Q: The target is a ToxN/AbiQ family toxin from a type III toxin-antitoxin system of Lactobacillales: MKLYNVEDNYVDFLKTFDSKVPDNKIEKRPFVGVVFTISGYNFFAPLSSPKLKHRRMSNAADFHKINGGSQGAINFNNMIPIPNSELILIDIDNITDEDYKNLLNSQLRFINSVQEILKKKAEKLYRLVGSDDRILSNNQIKIKQRCINFGLLQEKMQEFK

The starting binder is an antibody Fv: VH: QITLKESGPTLVKPTQTLTLTCTFSGFSLSTVGIEISWIRQPPGKALEWLASIKQEDYEEYNPSLKSRLTVTKDTSKNQVVLTMTNMDPVDTATYYCARADDDTFDYWGQGTLVTVSS VL: DIQMTQSPSSLSTSVGDRVTITCRASQDITNRLAWYQQKPGKAPKLLIYDATKLYSGVASRFSGSGSGTDFTFTISSLQPEDVATYFCQQGYDTSFTFGQGTKLEIK

Backbone model:
């Protein structure tokens, strides 16, 4: 997998349809992908910054800690479909902030060491969100409710441009 | 447009329980990096963080005040509620609700002054 | 708790001057520091996040530097509208803490 920034115009477009779409931080929020592919749609999940509190959190159906939480987490509940034209590959080797460069390199090394686990998590979450509430447990309904509407954003991605 | 607004009593008596409501719009607590915090400022003094909430399963409290604080949310109403027990005159402050985005407070409510006196 | 200590506590200087305010954390907080401006009777306004990054819509005369424990906030050329109190805040620990503030006045 690789790390990307995303074009502001595309993220802002998606946010008009689902308020759970992350703020893009002027193309500075890192996304990891491709975490999941369906019908030609490639999904990318945003990263959160490292914090002491991440160490206490448990991995969940929609959340995965990076290096036990010391280096942030992957937020699958906010994964979005992104066309290749809207991706900006993060060129880690050319980052001038050495602390940020070292963080991204370490995060990516961890991500690639467990990438099959992450891909399975993304696929399972996508299918959970697409399921009828009547067949879901109460806990699964809570998870679905905090996730982006993946199907809607796939539809809206086709309308971009 | 992102907004937050505090509501509740402006005067409480010592030992009473304070309940404040933050009503927000334009964002979701389920989004990565996003949480709502309660922060107070006694007149002429520094800001003091009280509590944060980001998802149904995650709340954090200022350790020095933890026994007196409860934060809850009602996502159907876009509301966060702070409860603070055993109020004392030293708790007189302006109380803010604020949105954190990756632990930085980018949107603030107007604040509400709560006076604790007999 | 991570203690945030600002210096100076107050500062009086002239329009056009360079202003420097420092903030020291009691432990390494990486770059997880923000700077705020607060005018009387108003909520704080975010200026700088992640130690060095200018928040959207903030004037370019404001800047931040530093990492670890020692951080600096700079106004390159003071303007009359910059009269306010300035605070640092750490976002590294779950228990967010603020500096005591620096009151900035114009001579």
């Amino acid at each position: 997998m690789k790390l990307y920034n995303v074009e502001d115009n595309y993220v802002d477009f998606l946010k008009t349809f689902d308020s759970k779409v992350p703020d893009n931080k002027i193309e500075k929020r890192p996304f990891v992908g491709v975490v999941f592919t369906i019908s030609g749609y490639n999904f990318f999940a945003p990263l959160s910054s490292p914090k002491l509190k991440h160490r206490r959190m448990s991995n969940a159906a929609d959340f995965h800690k990076i290096n036990g939480g010391s280096q942030g987490a992957i937020n699958f509940n906010n994964m979005i479909p992104i066309p290749n034209s809207e991706l900006i590959l993060i060129d880690i080797d050319n980052i001038t902030d050495e602390d940020y460069k070292n963080l991204l390199n370490s995060q990516l090394r961890f991500i690639n060491s467990v990438q099959e686990i992450l891909k399975k998590k993304a696929e399972k979450l996508y299918r959970l969100v697409g399921s009828d509430d009547r067949i879901l447990s109460n806990n699964q309904i809570k998870i679905k409710q905090r996730c982006i509407n993946f199907g809607l954003l796939q539809e809206k991605m086709q309308e971009f441009k | 447009q992102i907004t937050l607004k505090e509501s509740g009593p402006t005067l409480v008596k010592p030992t009473q329980t304070l309940t404040l409501t933050c009503t927000f719009s334009g964002f979701s607590l389920s989004t990565v990096g996003i949480e709502i915090s309660w922060i107070r400022q006694p007149p002429g003094k520094a800001l003091e963080w009280l509590a944060s909430i980001k998802q149904e399963d995650y709340e954090e409290y200022n350790p020095s005040l933890k026994s007196r604080l409860t934060v809850t949310k009602d996502t159907s109403k876009n509301q966060v509620v702070l409860t603070m027990t055993n109020m004392d005159p030293v708790d007189t402050a302006t109380y803010y609700c604020a949105r954190a985005d990756d632990d930085t407070f980018d949107y603030w409510g107007q604040g509400t002054l709560v006076t604790v006196s007999s | 708790d991570i203690q945030m200590t600002q210096s100076p506590s107050s500062l009086s200087t002239s329009v056009g001057d360079r202003v420097t305010i420092t903030c020291r954390a009691s432990q390494d907080i990486t770059n997880r520091l923000a700077w705020y401006q607060q005018k009387p009777g108003k909520a704080p306004k975010l200026l700088i996040y992640d130690a060095t990054k200018l928040y959207s819509g903030v004037a370019s005369r404001f800047s931040g530097s530093g990492s670890g424990t020692d951080f600096t906030f700079t106004i390159s050329s003071l303007q009359p509208e910059d009269v306010a109190t300035y605070f640092c805040q750490q976002g590294y620990d779950t228990s967010f803490t603020f500096g005591q503030g620096t009151k900035l006045e114009i001579k």

With each chain numbered sequentially, H: and L: marking the binder's heavy and light chains, and target residues unprefixed, what does the site look like?

A: It is mostly loops and rich in positive charge. In CDR-H1, H:Ser30 and H:Thr31 rest against Lys20, H:Val32 nestles among Pro22, Arg29, Pro46, Ser48 and Asn75, and the backbone hydrogen-bonds to Asn77 and Asn78. Acidic heavy-chain residues pair with Lys25, Arg29, Lys51, Lys53 and Arg56, while CDR-L3 covers Leu52 and Lys53. All structures and outcomes here are computed, not measured, and may be mistaken.

Q: How does binding shift, if at all, with H:G33D/H:E56N?

A: It is predicted to shift upward, and this candidate becomes the running best. In CDR-H1, H:Gly33 has no lasting contact, whereas the aspartate forms a salt bridge with Arg29, which H:Asp101 gives up. In CDR-H2, H:Glu56 only grazes Lys142, whereas the asparagine hydrogen-bonds to Arg146. Both suit a basic, polar surface, but their contributions cannot be separated.

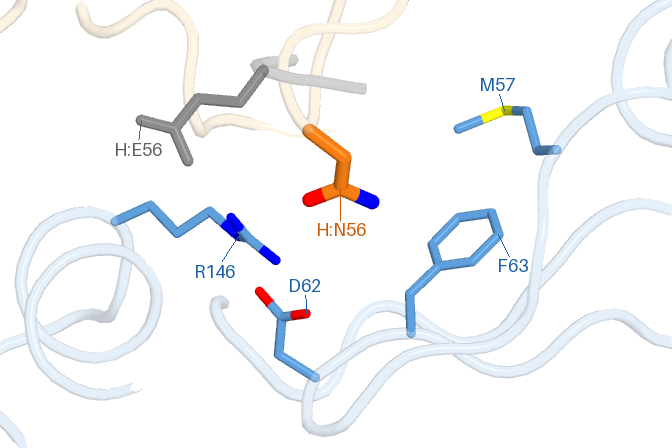
H:E56N near Met57, Asp62, Phe63 and Arg146, with the old binder laid onto the new pose, the old side chain gray, the new one orange and target residues blue. Here and below, any dashes link polar atoms that lie close in one sampled model; the discussion ignores those that don't recur across predictions.

Q: Explain what H:E60Q/H:D102E does to binding.

A: It severely impairs predicted binding. In the running best, H:Glu60 in CDR-H2 pairs with Arg56, and H:Asp102 in CDR-H3 with Lys51. The candidate cannot be placed reliably, so its contacts are unknown. Neutralizing one acid or lengthening the other may upset those salt bridges.

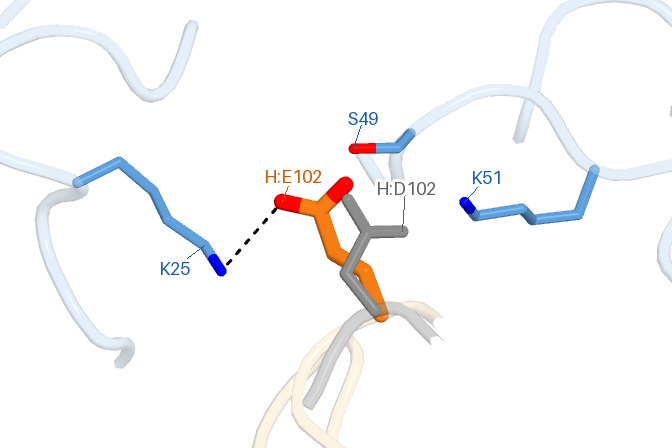
H:D102E with Lys25, Ser49 and Lys51.

Q: After H:D33Q/H:D101Y, does the antibody bind more or less avidly?

A: Far less avidly, the prediction suggests. The mutations remove the charges that pair H:Asp33 with Arg29 and H:Asp101, in CDR-H3, with Lys25. No trustworthy pose emerges, but losing both may outweigh any relief of the repulsion between H:Asp101 and Asp23.

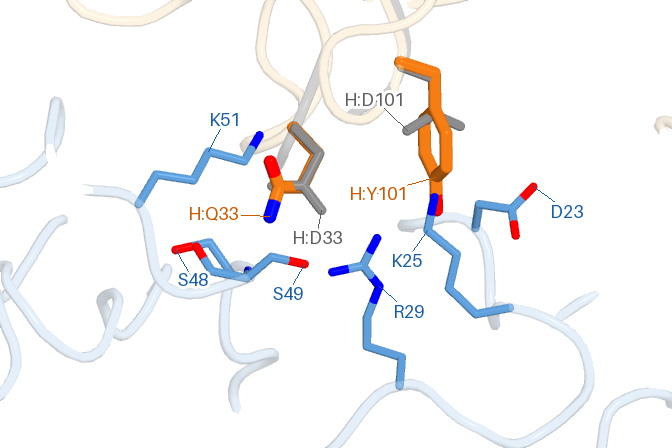
H:D33Q/H:D101Y laid onto the earlier design's pose, near Asp23, Lys25, Arg29 and Lys51.

Q: Does H:D103W shift binding?

A: It shifts downward in the model. H:Asp103 in CDR-H3 forms a salt bridge with Lys51, while tryptophan finds no stable partner. A bulky aromatic ring seems poorly suited to this spot beside the lysine.

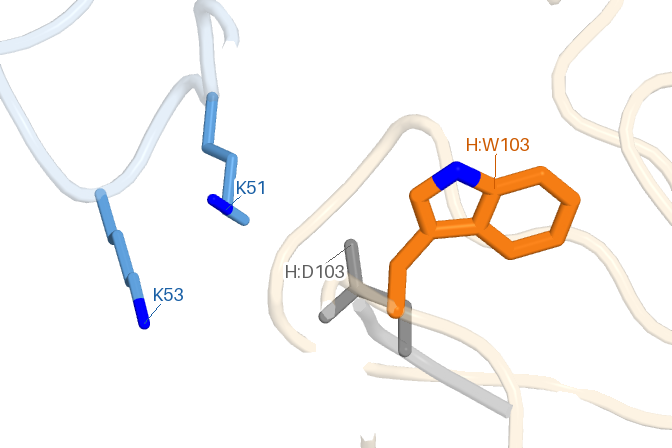
H:D103W with Lys51 and Lys53.

Q: What does H:S30T/H:T31I do?

A: It is predicted to impair binding greatly. H:Ser30 lies against Lys20 and Arg146, and H:Thr31 hydrogen-bonds to the backbone of Ser19 and Lys20. Threonine adds a branch at the first position, and isoleucine removes the hydroxyl at the second. Either might disturb this close-fitting loop, though the new arrangement is too uncertain to tell.

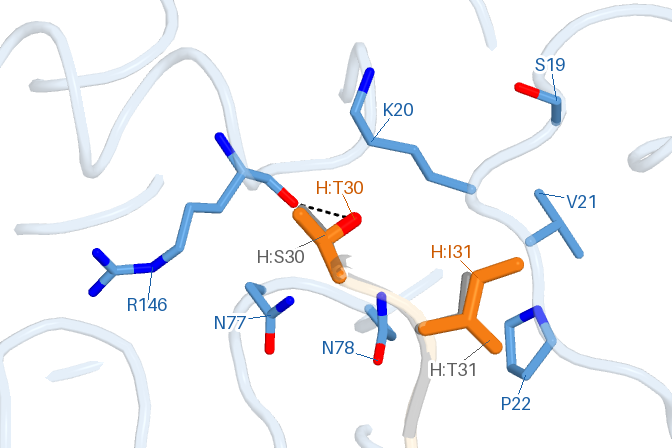
H:S30T/H:T31I with Ser19, Lys20, Pro22, Asn77, Asn78 and Arg146.

Q: Is binding tighter or looser after H:S30D/H:T31S/H:V32L/H:D33T?

A: Much looser, by the computation. This rewrites the CDR-H1 stretch that holds Lys20, Asn77 and Asn78, enlarging H:Val32 where it meets Ser48 and Asn75 and removing the acid facing Arg29. With no dependable structure for the candidate, the loss cannot be pinned on any one mutation.

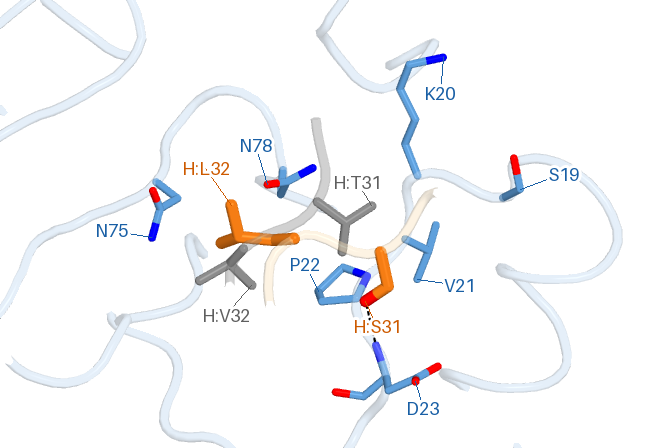
H:T31S/H:V32L with Ser19, Lys20, Pro22, Asn75 and Asn78.

Q: Can you tell me how binding shifts with H:K54N?

A: It shifts sharply upward in the prediction, making this the running best. H:Lys54 in CDR-H2 presses against Lys53, putting like charges together. The shorter, neutral asparagine only brushes Lys53 and Met57. Relief of repulsion is the likely benefit, even though H:Asn56 loses its hydrogen bond to Arg146.

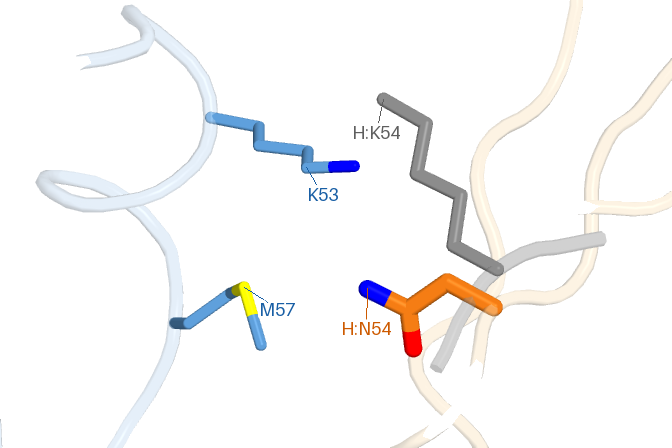
H:K54N with Lys53 and Met57.

Q: Explain the effect of H:S30P.

A: It leaves predicted binding about the same, so serine stays. Proline keeps the packing against Lys20 and Arg146 and the backbone hydrogen bonds to Asn77 and Asn78, suggesting that the loop's shape accommodates its ring. H:Ser28 gains a hydrogen bond to Ser19, with no evident benefit.

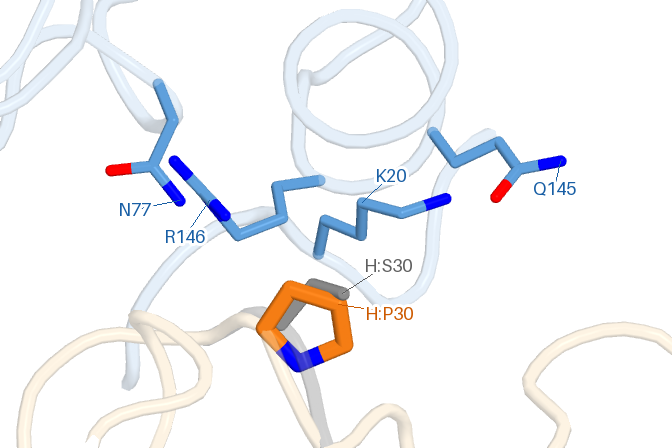
H:S30P with Lys20, Asn77, Gln145 and Arg146.

Q: After L:T30S, does it bind more or less avidly?

A: Apparently neither; modelled binding looks unchanged, and the mutation is not kept. Neither threonine nor the smaller serine at this CDR-L1 position makes lasting contact with the target.

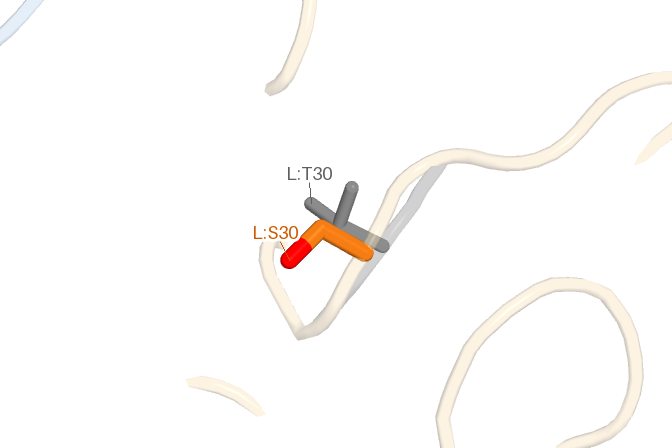
L:T30S, with no target residue close enough to draw.

Q: Is there any shift with H:E35D?

A: No appreciable shift is predicted, and the running best stands. H:Glu35 in CDR-H1 forms a salt bridge with Lys53, as does the shorter aspartate. The flexible lysine can probably reach either acid.

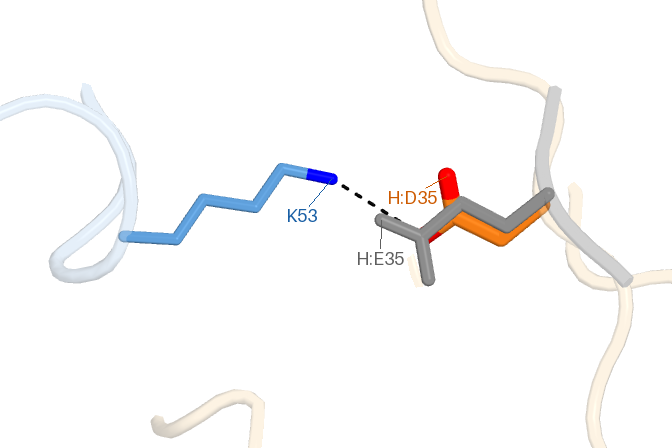
H:E35D with Lys53.

Q: What does L:T94N do to binding?

A: It is expected to impair it. L:Thr94 in CDR-L3 only skims Lys53 and Arg56. Asparagine settles against Lys53 and hydrogen-bonds to its backbone, but neighbouring L:Asp93 loses its packing against Leu52. That trade may be unfavorable, though the contacts do not clearly explain the decline.

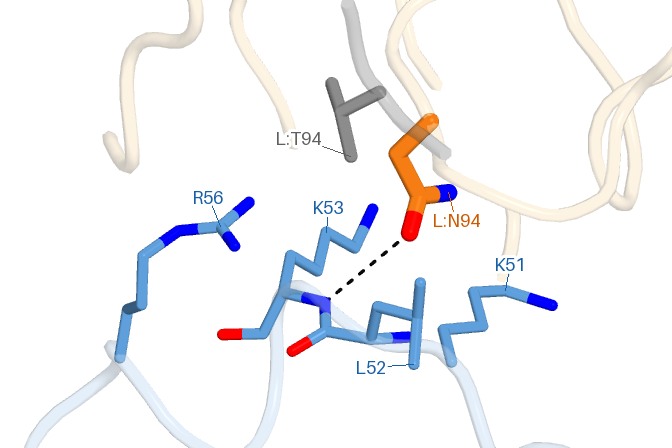
L:T94N with Lys51, Leu52, Lys53 and Arg56.

Q: Does H:S30N/H:E35D/H:N56L/H:Y58W bind more or less avidly?

A: Neither, as far as the prediction shows, so it is set aside. H:Asn30 and H:Asp35 keep their predecessors' contacts, and tryptophan lies against Arg56 and Met57 as H:Tyr58 does. H:Leu56 retains Phe63 but exchanges Met57 for Arg146, while H:Val32 loses Ser48. The changes may each be tolerated, or they may cancel.

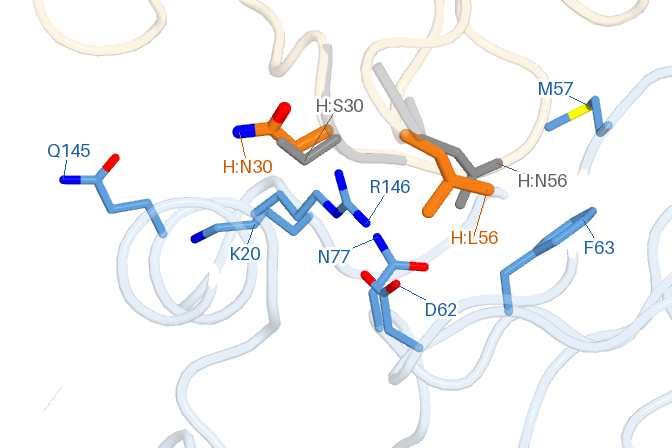
H:S30N/H:N56L with Lys20, Met57, Phe63, Asn77 and Arg146.

Q: How does binding move, if at all, with H:N54F/H:Y58H/H:E59K/L:T94V?

A: Computed binding moves downward. H:Phe54 now leans on Lys53, L:Val94 meets Leu52, Lys53 and Arg56, and H:His58 keeps the tyrosine's partners. Elsewhere, H:Asp57 loses its salt bridge with Arg146, and H:Asn56 its contact with Met57. Neither H:Glu59 nor its replacement steadily touches the target, but reversing that charge could be costly near so basic a surface. No single cause is isolated.

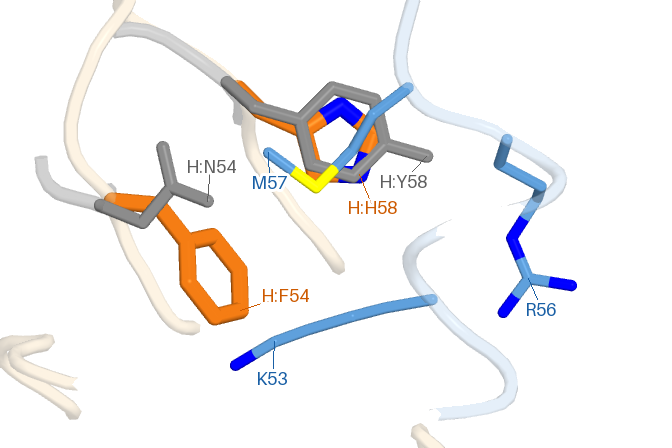
H:N54F/H:Y58H with Lys53, Arg56 and Met57.

Q: Explain what H:S30N/H:N54D/H:Q55Y/H:Y58W does.

A: It leaves modelled binding essentially unchanged and is not carried forward. H:Asp54 gains a salt bridge with Lys53, H:Tyr55 preserves the glutamine's hydrogen bond to Asn75, and H:Trp58 stays against Arg56 and Met57. H:Asn30 bonds to the backbone of Gln145, but its own backbone bond to Asn77 is lost, as is the contact of H:Val32 with Ser48. Gains and losses may balance.

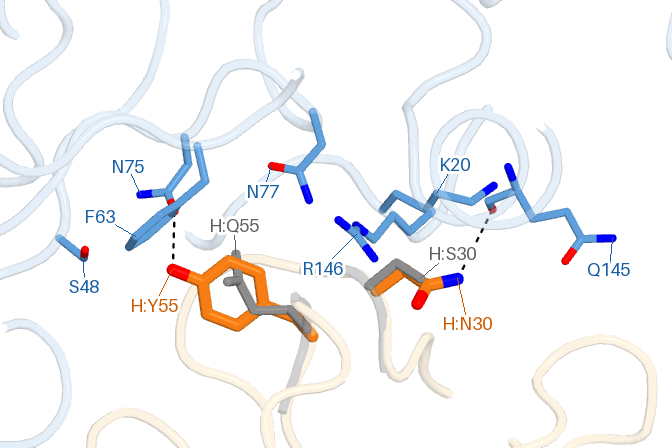
H:S30N/H:Q55Y with Lys20, Ser48, Asn75, Asn77 and Gln145.

Q: After H:S30P/H:Q55N/H:D103Q/H:T104V, does it bind more or less avidly?

A: More avidly, according to the prediction, and it becomes the running best. H:Pro30 keeps the serine's contacts, H:Asn55 still hydrogen-bonds to Asn75, and H:Gln103 rests against Lys51, as the aspartate does by this stage. Neither H:Thr104 nor valine engages the target. The new hydrogen bonds arise nearby, from H:Ser28 to Ser19, H:Asp33 to Ser48 and H:Asn56 to Asn75, while H:Thr31 loses its bond to Ser19. The loops may seat better together; proline alone makes little difference, so the other mutations probably contribute.

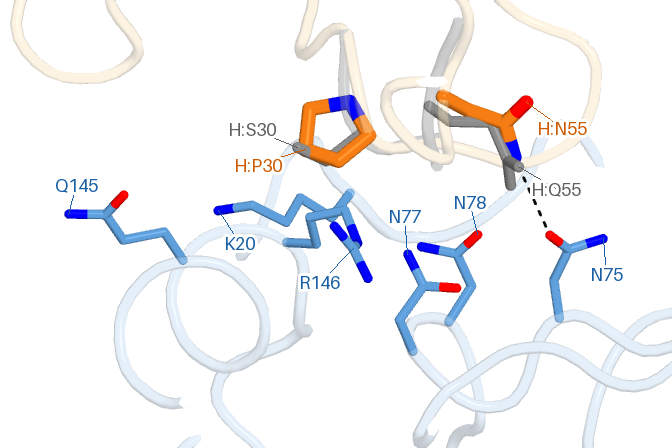
H:S30P/H:Q55N with Lys20, Asn75, Asn77, Asn78 and Arg146.

Q: Which design is best overall?

A: The one carrying H:S30P/H:G33D/H:K54N/H:Q55N/H:E56N/H:D103Q/H:T104V, predicted to bind far better than the start: VH: QITLKESGPTLVKPTQTLTLTCTFSGFSLPTVDIEISWIRQPPGKALEWLASINNNDYEEYNPSLKSRLTVTKDTSKNQVVLTMTNMDPVDTATYYCARADDQVFDYWGQGTLVTVSS VL: DIQMTQSPSSLSTSVGDRVTITCRASQDITNRLAWYQQKPGKAPKLLIYDATKLYSGVASRFSGSGSGTDFTFTISSLQPEDVATYFCQQGYDTSFTFGQGTKLEIK

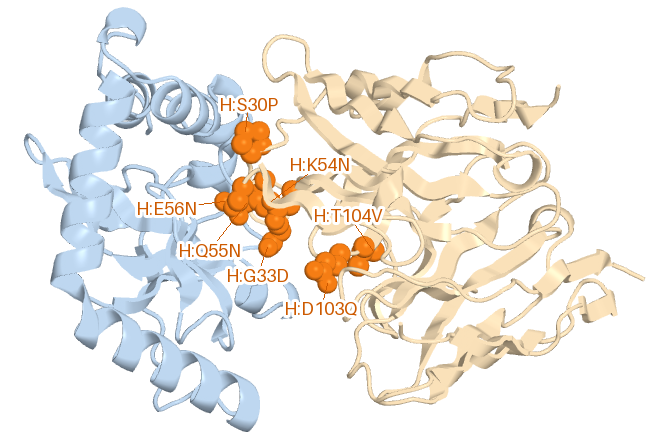
The whole final complex, with the target pale blue, the binder pale orange and side chains that differ from the start as orange spheres.

Q: What does this target want from a binder?

A: The predictions favor a closely fitted CDR-H1: proline, serine or asparagine at H:30, threonine at H:31 against Lys20, and a compact valine at H:32, with the backbone bonding to Asn77 and Asn78. Around it they favor acids facing the target's bases: H:Asp33 at Arg29 and Lys51, either acid at H:35 for Lys53, H:Asp57 at Arg146, H:Glu60 at Arg56, H:Asp101 at Lys25 and H:Asp102 at Lys51.

They also favor a small residue without positive charge at H:54, hydrogen-bonding side chains toward Asn75, an aromatic at H:58 over Arg56 and Met57, and CDR-L3 against Leu52. They disfavor lysine at H:54, tryptophan at H:103, asparagine at L:94, and combinations that replace H:Thr31 or neutralize H:Asp33, H:Glu60 or H:Asp101. Extra contacts alone do not guarantee better predicted binding, while removing a like-charge clash appears to help greatly.